The target is a SAV-6107-like HEPN domain-containing protein from Streptomyces, possibly a single domain of it.

Target sequence: MAIDRLTEAHRCGRLYAALAALERLGEGAHHSLGRPGTRRQVSTEPRKHLTVHLWQAGRYLAAAARRGEGPAAAVVFRQLPDLLPLRRELPGEIRDPAERARFQEGVQEQEAAIGKALAEL

Starting nanobody, numbered sequentially along its chain: QVQLVESGGGLVQAGGSLRLSCAASGSFLNALKMGWYRQAPGKQREVVATSTGGVFIYYADSVKGRFTISRDNDKNTVDLQMNNLKPEDTADYYCRALIRDASGTYTKYWGQGTQVTVSS

Predicted complex (target, then binder):
Amino acid sequence: MAIDRLTEAHRCGRLYAALAALERLGEGAHHSLGRPGTRRQVSTEPRKHLTVHLWQAGRYLAAAARRGEGPAAAVVFRQLPDLLPLRRELPGEIRDPAERARFQEGVQEQEAAIGKALAEL
Amino acid sequence: QVQLVESGGGLVQAGGSLRLSCAASGSFLNALKMGWYRQAPGKQREVVATSTGGVFIYYADSVKGRFTISRDNDKNTVDLQMNNLKPEDTADYYCRALIRDASGTYTKYWGQGTQVTVSS
């Protein structure tokens, strides 16, 4: 019936990793999402700190293309539909240590998936 | 037009180290991806390590912790530092790059390969 909070946390971690990668490709040195402070904020309050980056994904893709990173950005961008929130909004809070661990697992799994997909380019 | 030139292969004892280097030369806008692949006798070519966009690094599980890829975007070079080599690492090692030419077209290039042999 209700979506499992551990599953939501893991999915948020995957979404964070994909958006951070896309932002890095589009914004280069001016990226913010992949920085440790921002990662911590997202891992506790994803609705507050991640939602804007989801809205900006198309702008990051376009910026990456202008920087000669288009093929890499397309790989990352194509993965986003499978990572979208299962509800209307991202979770407002990731509460306990088990949920936060699942978030970090999601980050690591998605980073590995992106790395492997980019290796196949 | 664009050439990948590899160096650094050879014969080494198990536990030893080698450093492979690959340079992209010719007329182009940028190298989006550079990396190392290998092919052992009787096996399919497999990815070893890649650097995409200068920041996204991938390693095959079999080499994690032992191999380190590094890239110099100014020189358009990619190096592979191989430590704690094992007989199973014996293969032809190939440099590969995805390069954007002056027209904006992306083309894949392969080096000619360099042999690495690890004796027991």
């Amino acid at each position: 019936m209700a979506i499992d909070r551990l599953t939501e946390a893991h999915r948020c971690g995957r979404l964070y990793a994909a958006l951070a990668a896309l932002e890095r490709l589009g914004e280069g040195a001016h990226h913010s999402l992949g920085r440790p402070g921002t990662r911590r904020q997202v891992s506790t309050e994803p609705r507050k700190h991640l939602t804007v980056h989801l809205w900006q994904a198309g702008r990051y893709l376009a910026a990456a293309a202008r920087r000669g990173e288009g093929p890499a950005a397309a790989v990352v961008f194509r993965q986003l539909p499978d990572l979208l929130p299962l509800r209307r909004e991202l979770p407002g809070e990731i509460r306990d240590p088990a949920e936060r661990a699942r978030f970090q697992e999601g980050v690591q799994e998605q980073e590995a998936a992106i790395g492997k997909a980019l290796a196949e380019l | 037009q664009v050439q990948l030139v590899e160096s650094g292969g050879g014969l080494v004892q198990a536990g030893g180290s080698l450093r492979l280097s690959c340079a992209a030369s010719g007329s182009f806008l940028n190298a989006l991806k550079m990396g190392w692949y290998r092919q052992a006798p009787g096996k399919q070519r497999e990815v070893v390590a890649t650097s995409t966009g200068g920041v996204f690094i991938y390693y095959a599980d079999s080499v994690k912790g032992r191999f380190t890829i590094s890239r110099d975007n100014d020189k358009n070079t990619v190096d592979l530092q191989m430590n704690n080599l094992k007989p199973e690492d014996t293969a032809d090692y190939y440099c590969r790059a995805l390069i954007r030419d002056a027209s904006g077209t992306y083309t894949k290039y392969w080096g000619q390969g360099t042999q690495v042999t690890v004796s027991s």

All structures and outcomes described here are computational predictions of the binding interface, not measurements.

The first candidate changes glycine 54 to alanine in CDR2. Set against the starting design, which serves as the initial reference, its predicted binding is indistinguishable. Gly54 has no steady contact with the target, and alanine only grazes the target's Glu69. The added methyl group appears to contribute little here, and glycine is retained.

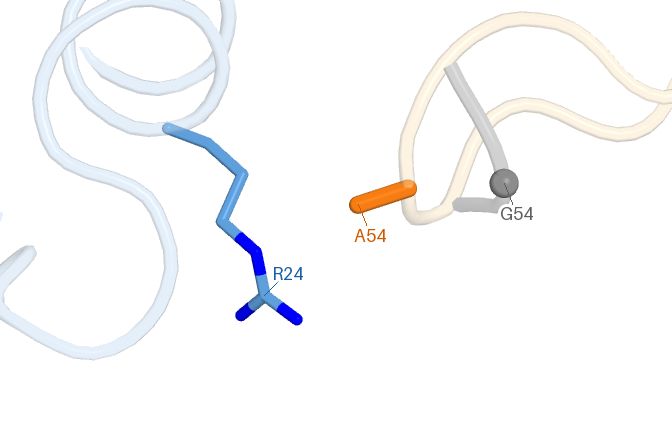
Glycine 54 to alanine near the target's Arg24, with the old side chain in gray, the new one in orange and target residues in blue. Here and below, any dashes link polar atoms that lie close in one sampled model; only those that persist from model to model count as bonds in the text.

With tyrosine 58 changed to asparagine, also in CDR2, affinity is estimated to be lower than that of the reference. The tyrosine lies against Gly115, Lys116 and Ala119 on a target helix, whereas the candidate yields no reliable bound structure. A small polar amide probably cannot replace a flat ring over this surface. Tyr58 stays.

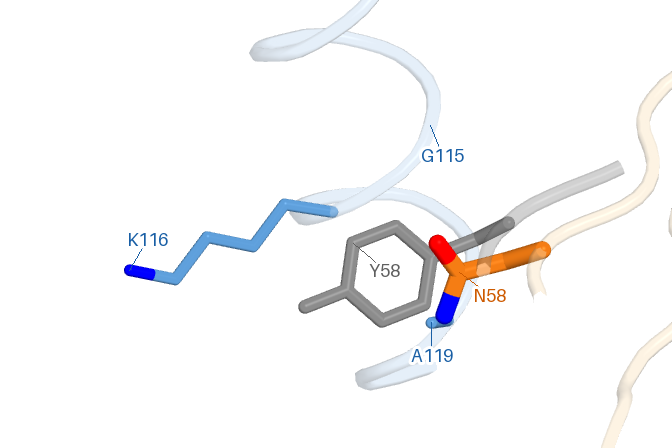
Tyrosine 58 to asparagine, with the target's Gly115, Lys116 and Ala119.

When phenylalanine 56 is changed to tyrosine in CDR2, predicted recognition of the target is poorer than in the reference. Phe56 nestles among the target's Ala21, Arg24, Leu25 and Leu118, a largely nonpolar site between two helices. The tyrosine variant cannot be placed with confidence, so one can only infer that its hydroxyl is costly to fit or bury there. The substitution is discarded.

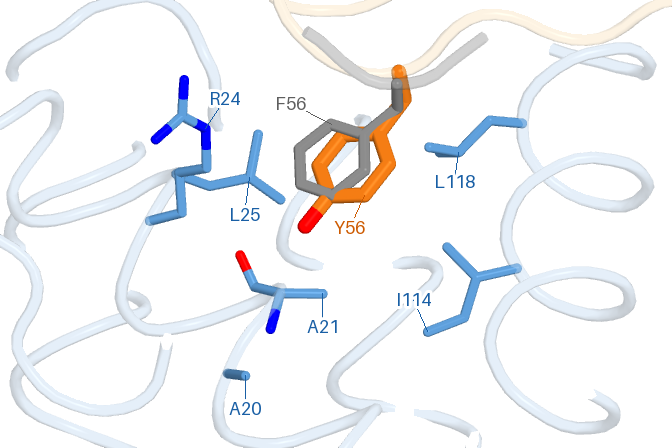
Phenylalanine 56 to tyrosine among the target's Ala20, Ala21, Arg24, Leu25, Ile114 and Leu118.

Modelling suggests that changing lysine 33 to valine in CDR1 strengthens the interface. Lysine donates hydrogen bonds to the target backbone at Leu118, Ala119 and Leu121, while valine simply rests against Leu121. A compact hydrophobic group may suit that leucine better than a flexible, charged chain that must shed water to bind. This candidate becomes the reference.

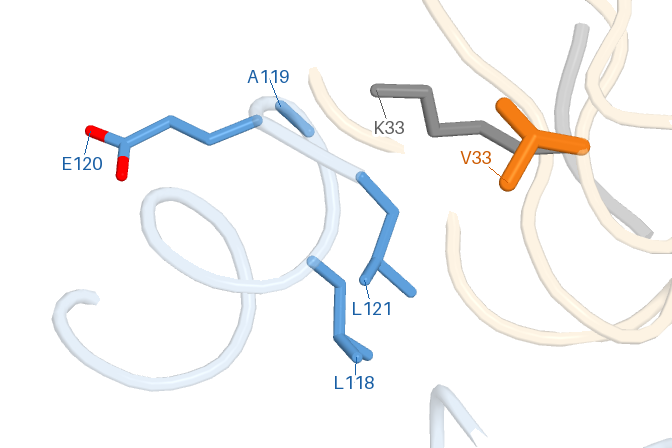
Lysine 33 to valine beside the target's Leu118, Ala119, Glu120 and Leu121.

It would seem that changing tyrosine 58 to arginine leaves predicted affinity far lower. The ring's contacts with the target's Gly115, Lys116 and Ala119 give way to an uncertain binding arrangement. Like asparagine, arginine lacks an aromatic ring, and it may also be repelled by the positive charge of Lys116. The reference is unchanged.

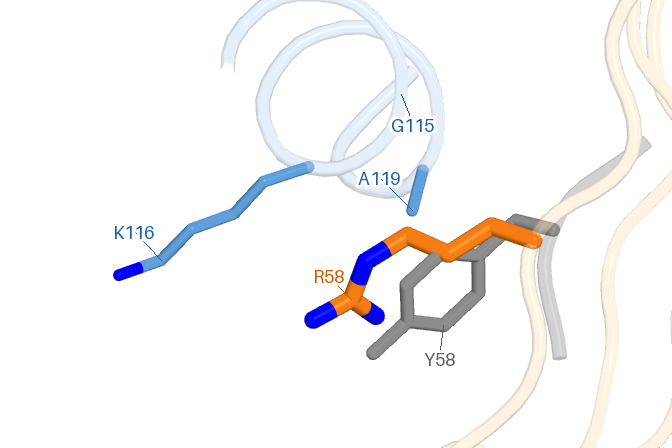
Tyrosine 58 to arginine, with the target's Gly115, Lys116 and Ala119.

The next candidate combines asparagine 30 to histidine in CDR1, glycine 53 to serine and tyrosine 58 to histidine in CDR2, and lysine 108 to histidine in CDR3. Compared with the reference, its computed binding is superior. His30 keeps the asparagine's hydrogen bond to the backbone of the target's Gly68 and adds packing against that residue. Ser53 forms a hydrogen bond with the target's Glu69, which glycine only brushed.

His58 covers the same three target residues as tyrosine, while His108 gives up the lysine's marginal contact with the target's Leu121. The new interactions around Gly68 and Glu69 are a plausible source of the gain, but no single substitution can be credited. All four pass into the reference.

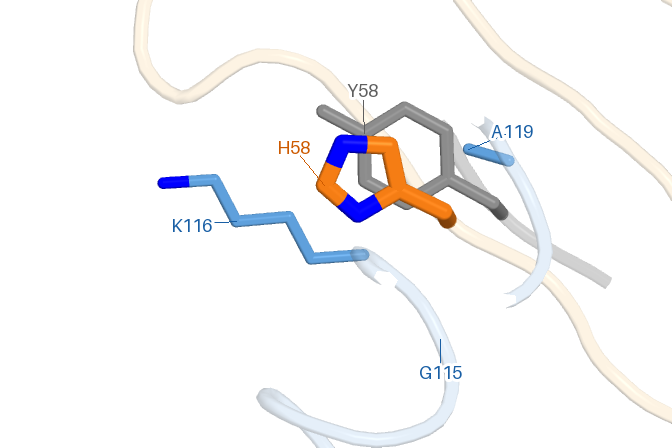
Tyrosine 58 to histidine against the target's Gly115, Lys116 and Ala119.

For leucine 32 to asparagine in CDR1, estimated affinity falls below that of the reference. Leucine packs against the target's Glu69 and Pro71. Asparagine trades this for a hydrogen bond to Glu69, and the binder's Leu98 also loses contact with the target's Leu121. One polar bond apparently does not repay the lost nonpolar packing, and Leu32 is kept.

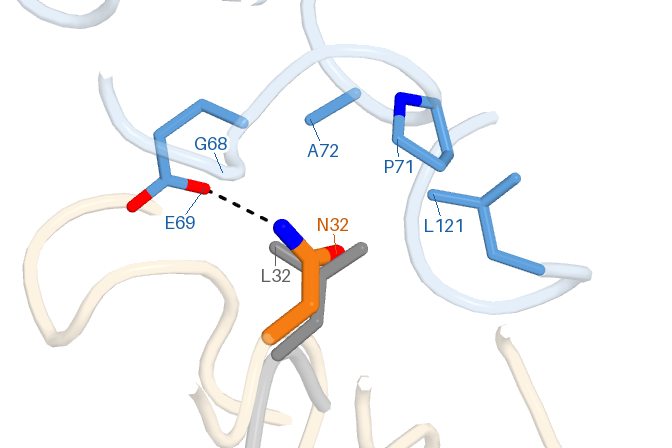
Leucine 32 to asparagine, with the target's Gly68, Glu69, Pro71, Ala72 and Leu121.

With leucine 98 changed to proline in CDR3, predicted recognition is much poorer than in the reference. Leu98 leans on the target's Leu121, but no dependable complex emerges for the variant. Proline has less reach, restricts the backbone and lacks an amide hydrogen, so it may both remove that contact and distort the base of the loop. It is not adopted.

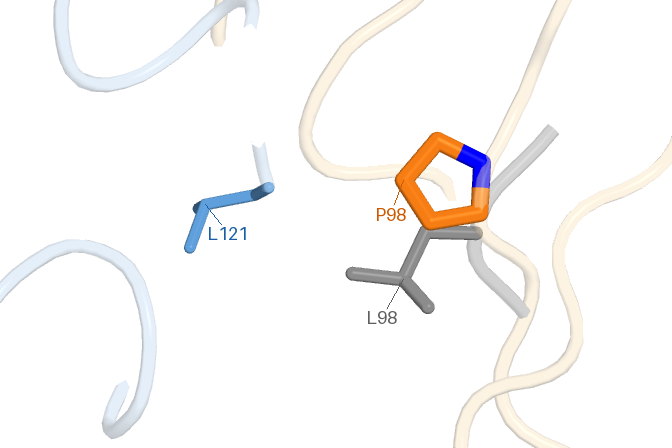
Leucine 98 to proline beside the target's Leu121.

The model indicates that changing valine 55 to glycine in CDR2 makes for a stronger interface. Valine packs against the target's Arg24, whereas the candidate hydrogen-bonds to that arginine through the backbones of both Gly55 and Gly54. The binder's Phe56 also reaches the target's Ile114, and His108 gains a hydrogen bond to the backbone of the target's Leu121. Removing the branched side chain probably lets the loop settle more closely. Gly55 is carried forward.

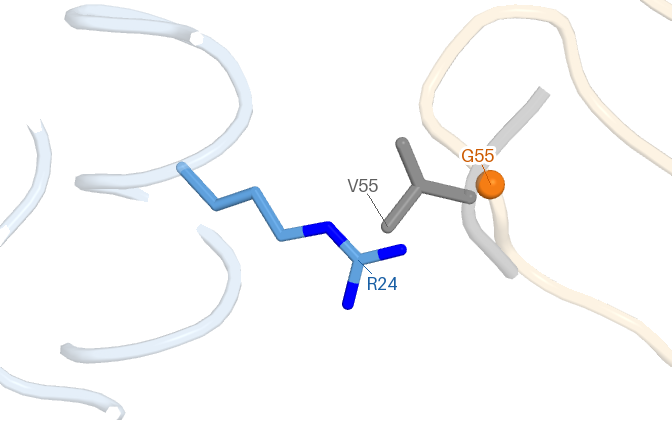
Valine 55 to glycine next to the target's Arg24.

Changing leucine 32 to phenylalanine, threonine 50 to serine, glycine 54 to leucine and tyrosine 106 to valine together appears to leave predicted affinity far lower. In the reference, Leu32 contacts the target's Glu69 and Pro71, Thr50 in CDR2 meets Ala119, and the Gly54 backbone bonds to Arg24. Tyr106 in CDR3 hydrogen-bonds to the target's Gly68 backbone and rests on Pro71.

The candidate has no trustworthy bound structure, so the cause remains open. Added bulk at binder positions 32 and 54 could crowd the interface, while the smaller residues at 50 and 106 could remove support. None of the four is kept.

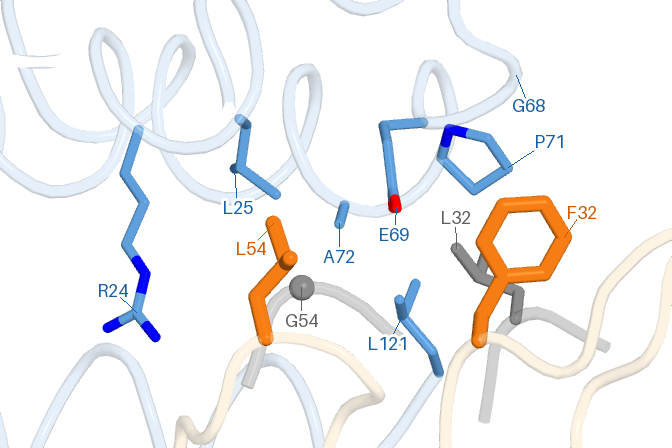
Leucine 32 to phenylalanine and glycine 54 to leucine, with the target's Arg24, Leu25, Gly68, Glu69, Pro71, Ala72 and Leu121.

Another candidate carries histidine 30 to lysine, threonine 50 to asparagine, glycine 55 to alanine and isoleucine 57 to threonine. Against the reference, its modelled binding is markedly inferior. Lys30 still packs against the target's Gly68, moves its hydrogen bond from that residue's backbone to the backbone of Arg67, and both packs and forms a salt bridge with Glu69. It also brings a positive charge close to that of Arg67.

Ala55 loses the glycine's backbone bond to the target's Arg24. Asn50 still meets the target's Ala119, and Thr57 in CDR2, like isoleucine, only skims Gly115. Charge repulsion and the lost bond are plausible causes that cannot be separated here, and the reference stands.

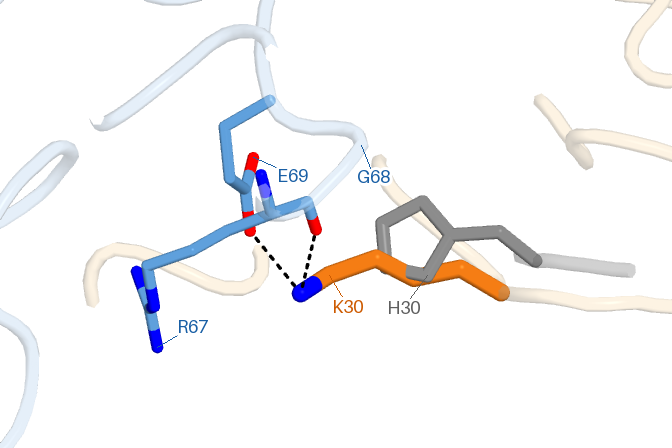
Histidine 30 to lysine beside the target's Arg67, Gly68 and Glu69.

The threonine 50 to valine variant has an estimated affinity close to that of the reference. These similarly shaped side chains both pack against the target's Ala119, which suggests that fit matters more here than the hydroxyl group. Thr50 remains.

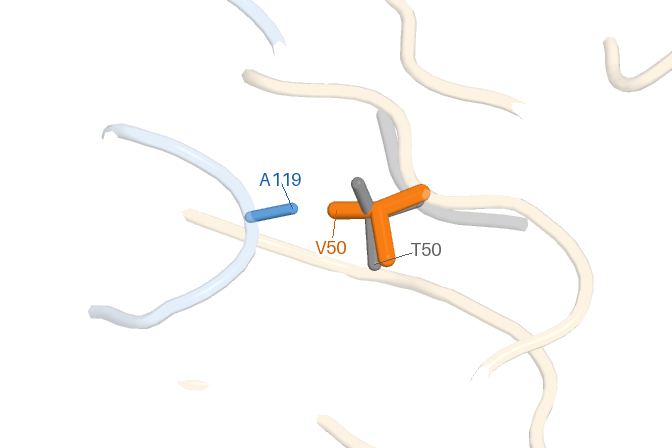
Threonine 50 to valine against the target's Ala119.

With leucine 32 changed to phenylalanine on its own, predicted recognition is far poorer than in the reference. The ring retains leucine's contacts with the target's Glu69 and Pro71 and extends to Ala72 and Leu121, but the binder's Tyr106 loses its hydrogen bond to the target's Gly68 backbone. The larger residue may be disturbing its neighbours despite touching more of the target. This could also account for the earlier combination containing it, and leucine is retained.

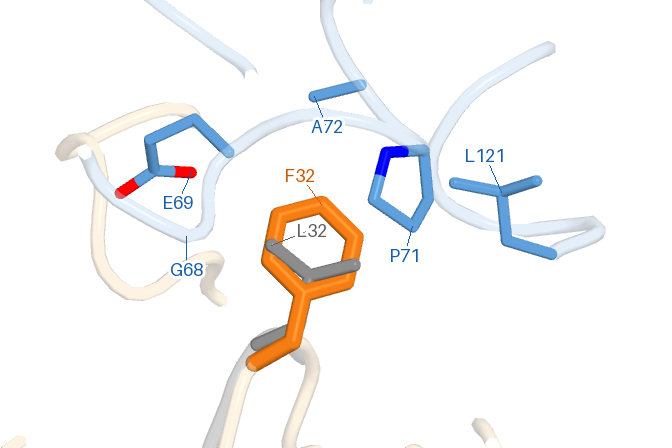
Leucine 32 to phenylalanine among the target's Gly68, Glu69, Pro71, Ala72 and Leu121.

According to the model, glycine 54 to alanine, applied to the present reference, strengthens the interface. The backbone bond to the target's Arg24 persists, while the binder's His30 loses its bond to the target's Gly68 backbone, so the contacts do not explain the gain. Alanine may steady a loop made more flexible by Gly55, which would fit its lack of effect in the starting design, where valine was its neighbour. The candidate becomes the reference.

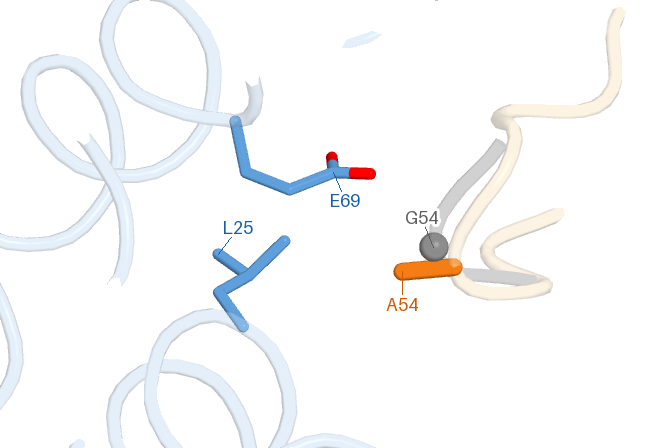
Glycine 54 to alanine near the target's Leu25 and Glu69.

Taken together, serine 53 to methionine, alanine 54 to glycine, isoleucine 57 to phenylalanine and tyrosine 106 to leucine seem to leave predicted affinity about where it was. Met53 packs against the target's Glu69 in place of serine's hydrogen bond, and the Gly54 backbone bonds to Glu69 as well as Arg24. Phe57 remains at the fringe of the target's Gly115.

Leu106 only grazes the target's Pro71 and loses the bond to the Gly68 backbone, although the binder's Arg100 forms one there. The binder's His30 loses its contacts with Gly68 and Glu69, and Leu32 its packing against Glu69. Gains and losses may roughly cancel, and the set is not adopted.

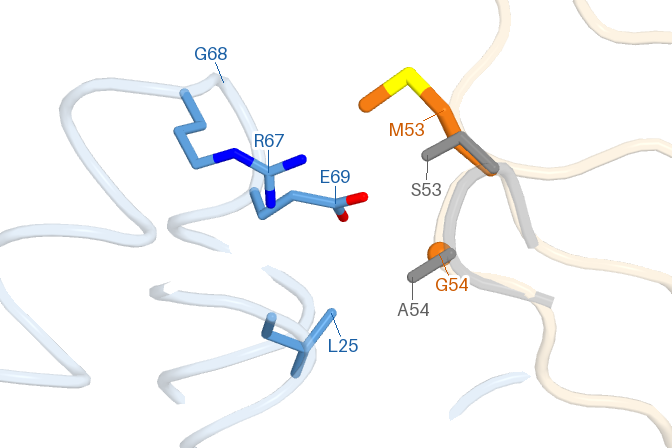
Alanine 54 to glycine and serine 53 to methionine, with the target's Leu25, Arg67, Gly68 and Glu69.

When histidine 58 is returned to tyrosine, computed binding is comparable to that of the reference. Both rings cover the target's Gly115, Lys116 and Ala119, and the binder's His30 regains its bond to the target's Gly68 backbone without evident benefit. Either ring seems to serve, so histidine here is unlikely to have driven the earlier gain. His58 stays.

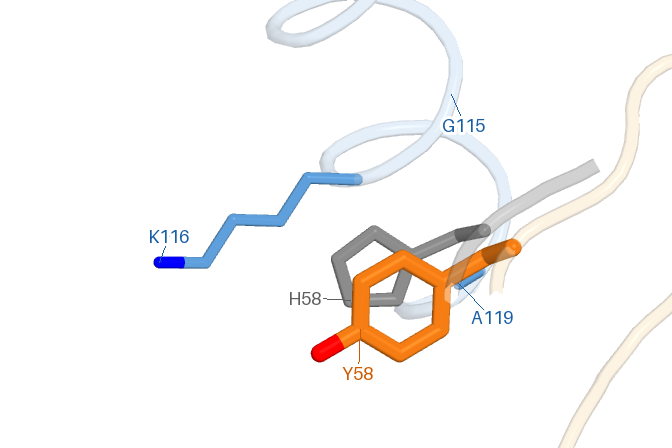
Histidine 58 to tyrosine against the target's Gly115, Lys116 and Ala119.

For leucine 98 to tyrosine, estimated affinity is similar to that of the reference. Tyrosine preserves the packing against the target's Leu121 and also reaches Pro71. The position thus appears to have room for a larger side chain, though the added contact brings no clear advantage. Leu98 is kept.

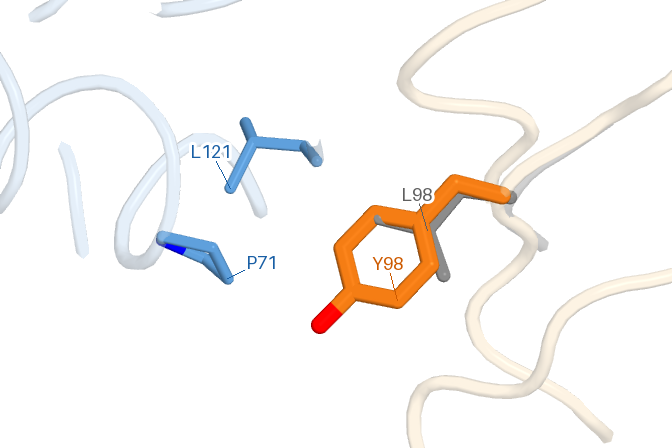
Leucine 98 to tyrosine, with the target's Pro71 and Leu121.

The best design overall carries His30, Val33, Ser53, Ala54, Gly55, His58 and His108. It is predicted to bind far better than the starting nanobody, with a confidently modelled interface.

Final sequence: QVQLVESGGGLVQAGGSLRLSCAASGSFLHALVMGWYRQAPGKQREVVATSTSAGFIHYADSVKGRFTISRDNDKNTVDLQMNNLKPEDTADYYCRALIRDASGTYTHYWGQGTQVTVSS

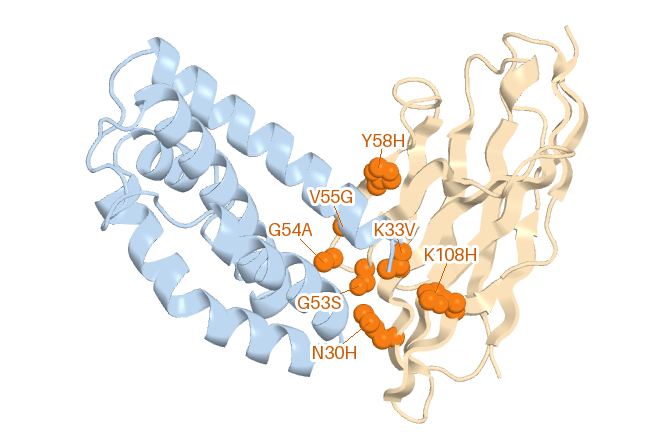
The whole final complex, with the target in pale blue, the binder in pale orange and side chains that differ from the start as orange spheres.

The predictions favor a binder that meets the target's terminal helix and the nearby Arg24 with well-fitted side chains. Phenylalanine at binder position 56 fills the site formed by the target's Ala21, Arg24, Leu25, Ile114 and Leu118, with Thr52 also against Leu118. Position 58 suits histidine or tyrosine, and position 50 threonine or valine. Small residues are favored in the turn, where Ala54 and Gly55 offer their backbones to the target's Arg24.

At the target's Leu121, the predictions favor valine at binder position 33 and leucine or tyrosine at 98, with Arg96 and His108 bonding to the leucine's backbone. The target's stretch from Gly68 to Pro71 is best met by leucine at binder position 32, accompanied by polar contacts from His30, Ser53 and Tyr106, although these appear partly replaceable.

The predictions disfavor asparagine or phenylalanine at binder position 32, lysine at 33, valine at 55, tyrosine at 56, asparagine or arginine at 58, and proline at 98. More tentatively, they argue against placing positive charge beside the target's Arg67 or Lys116.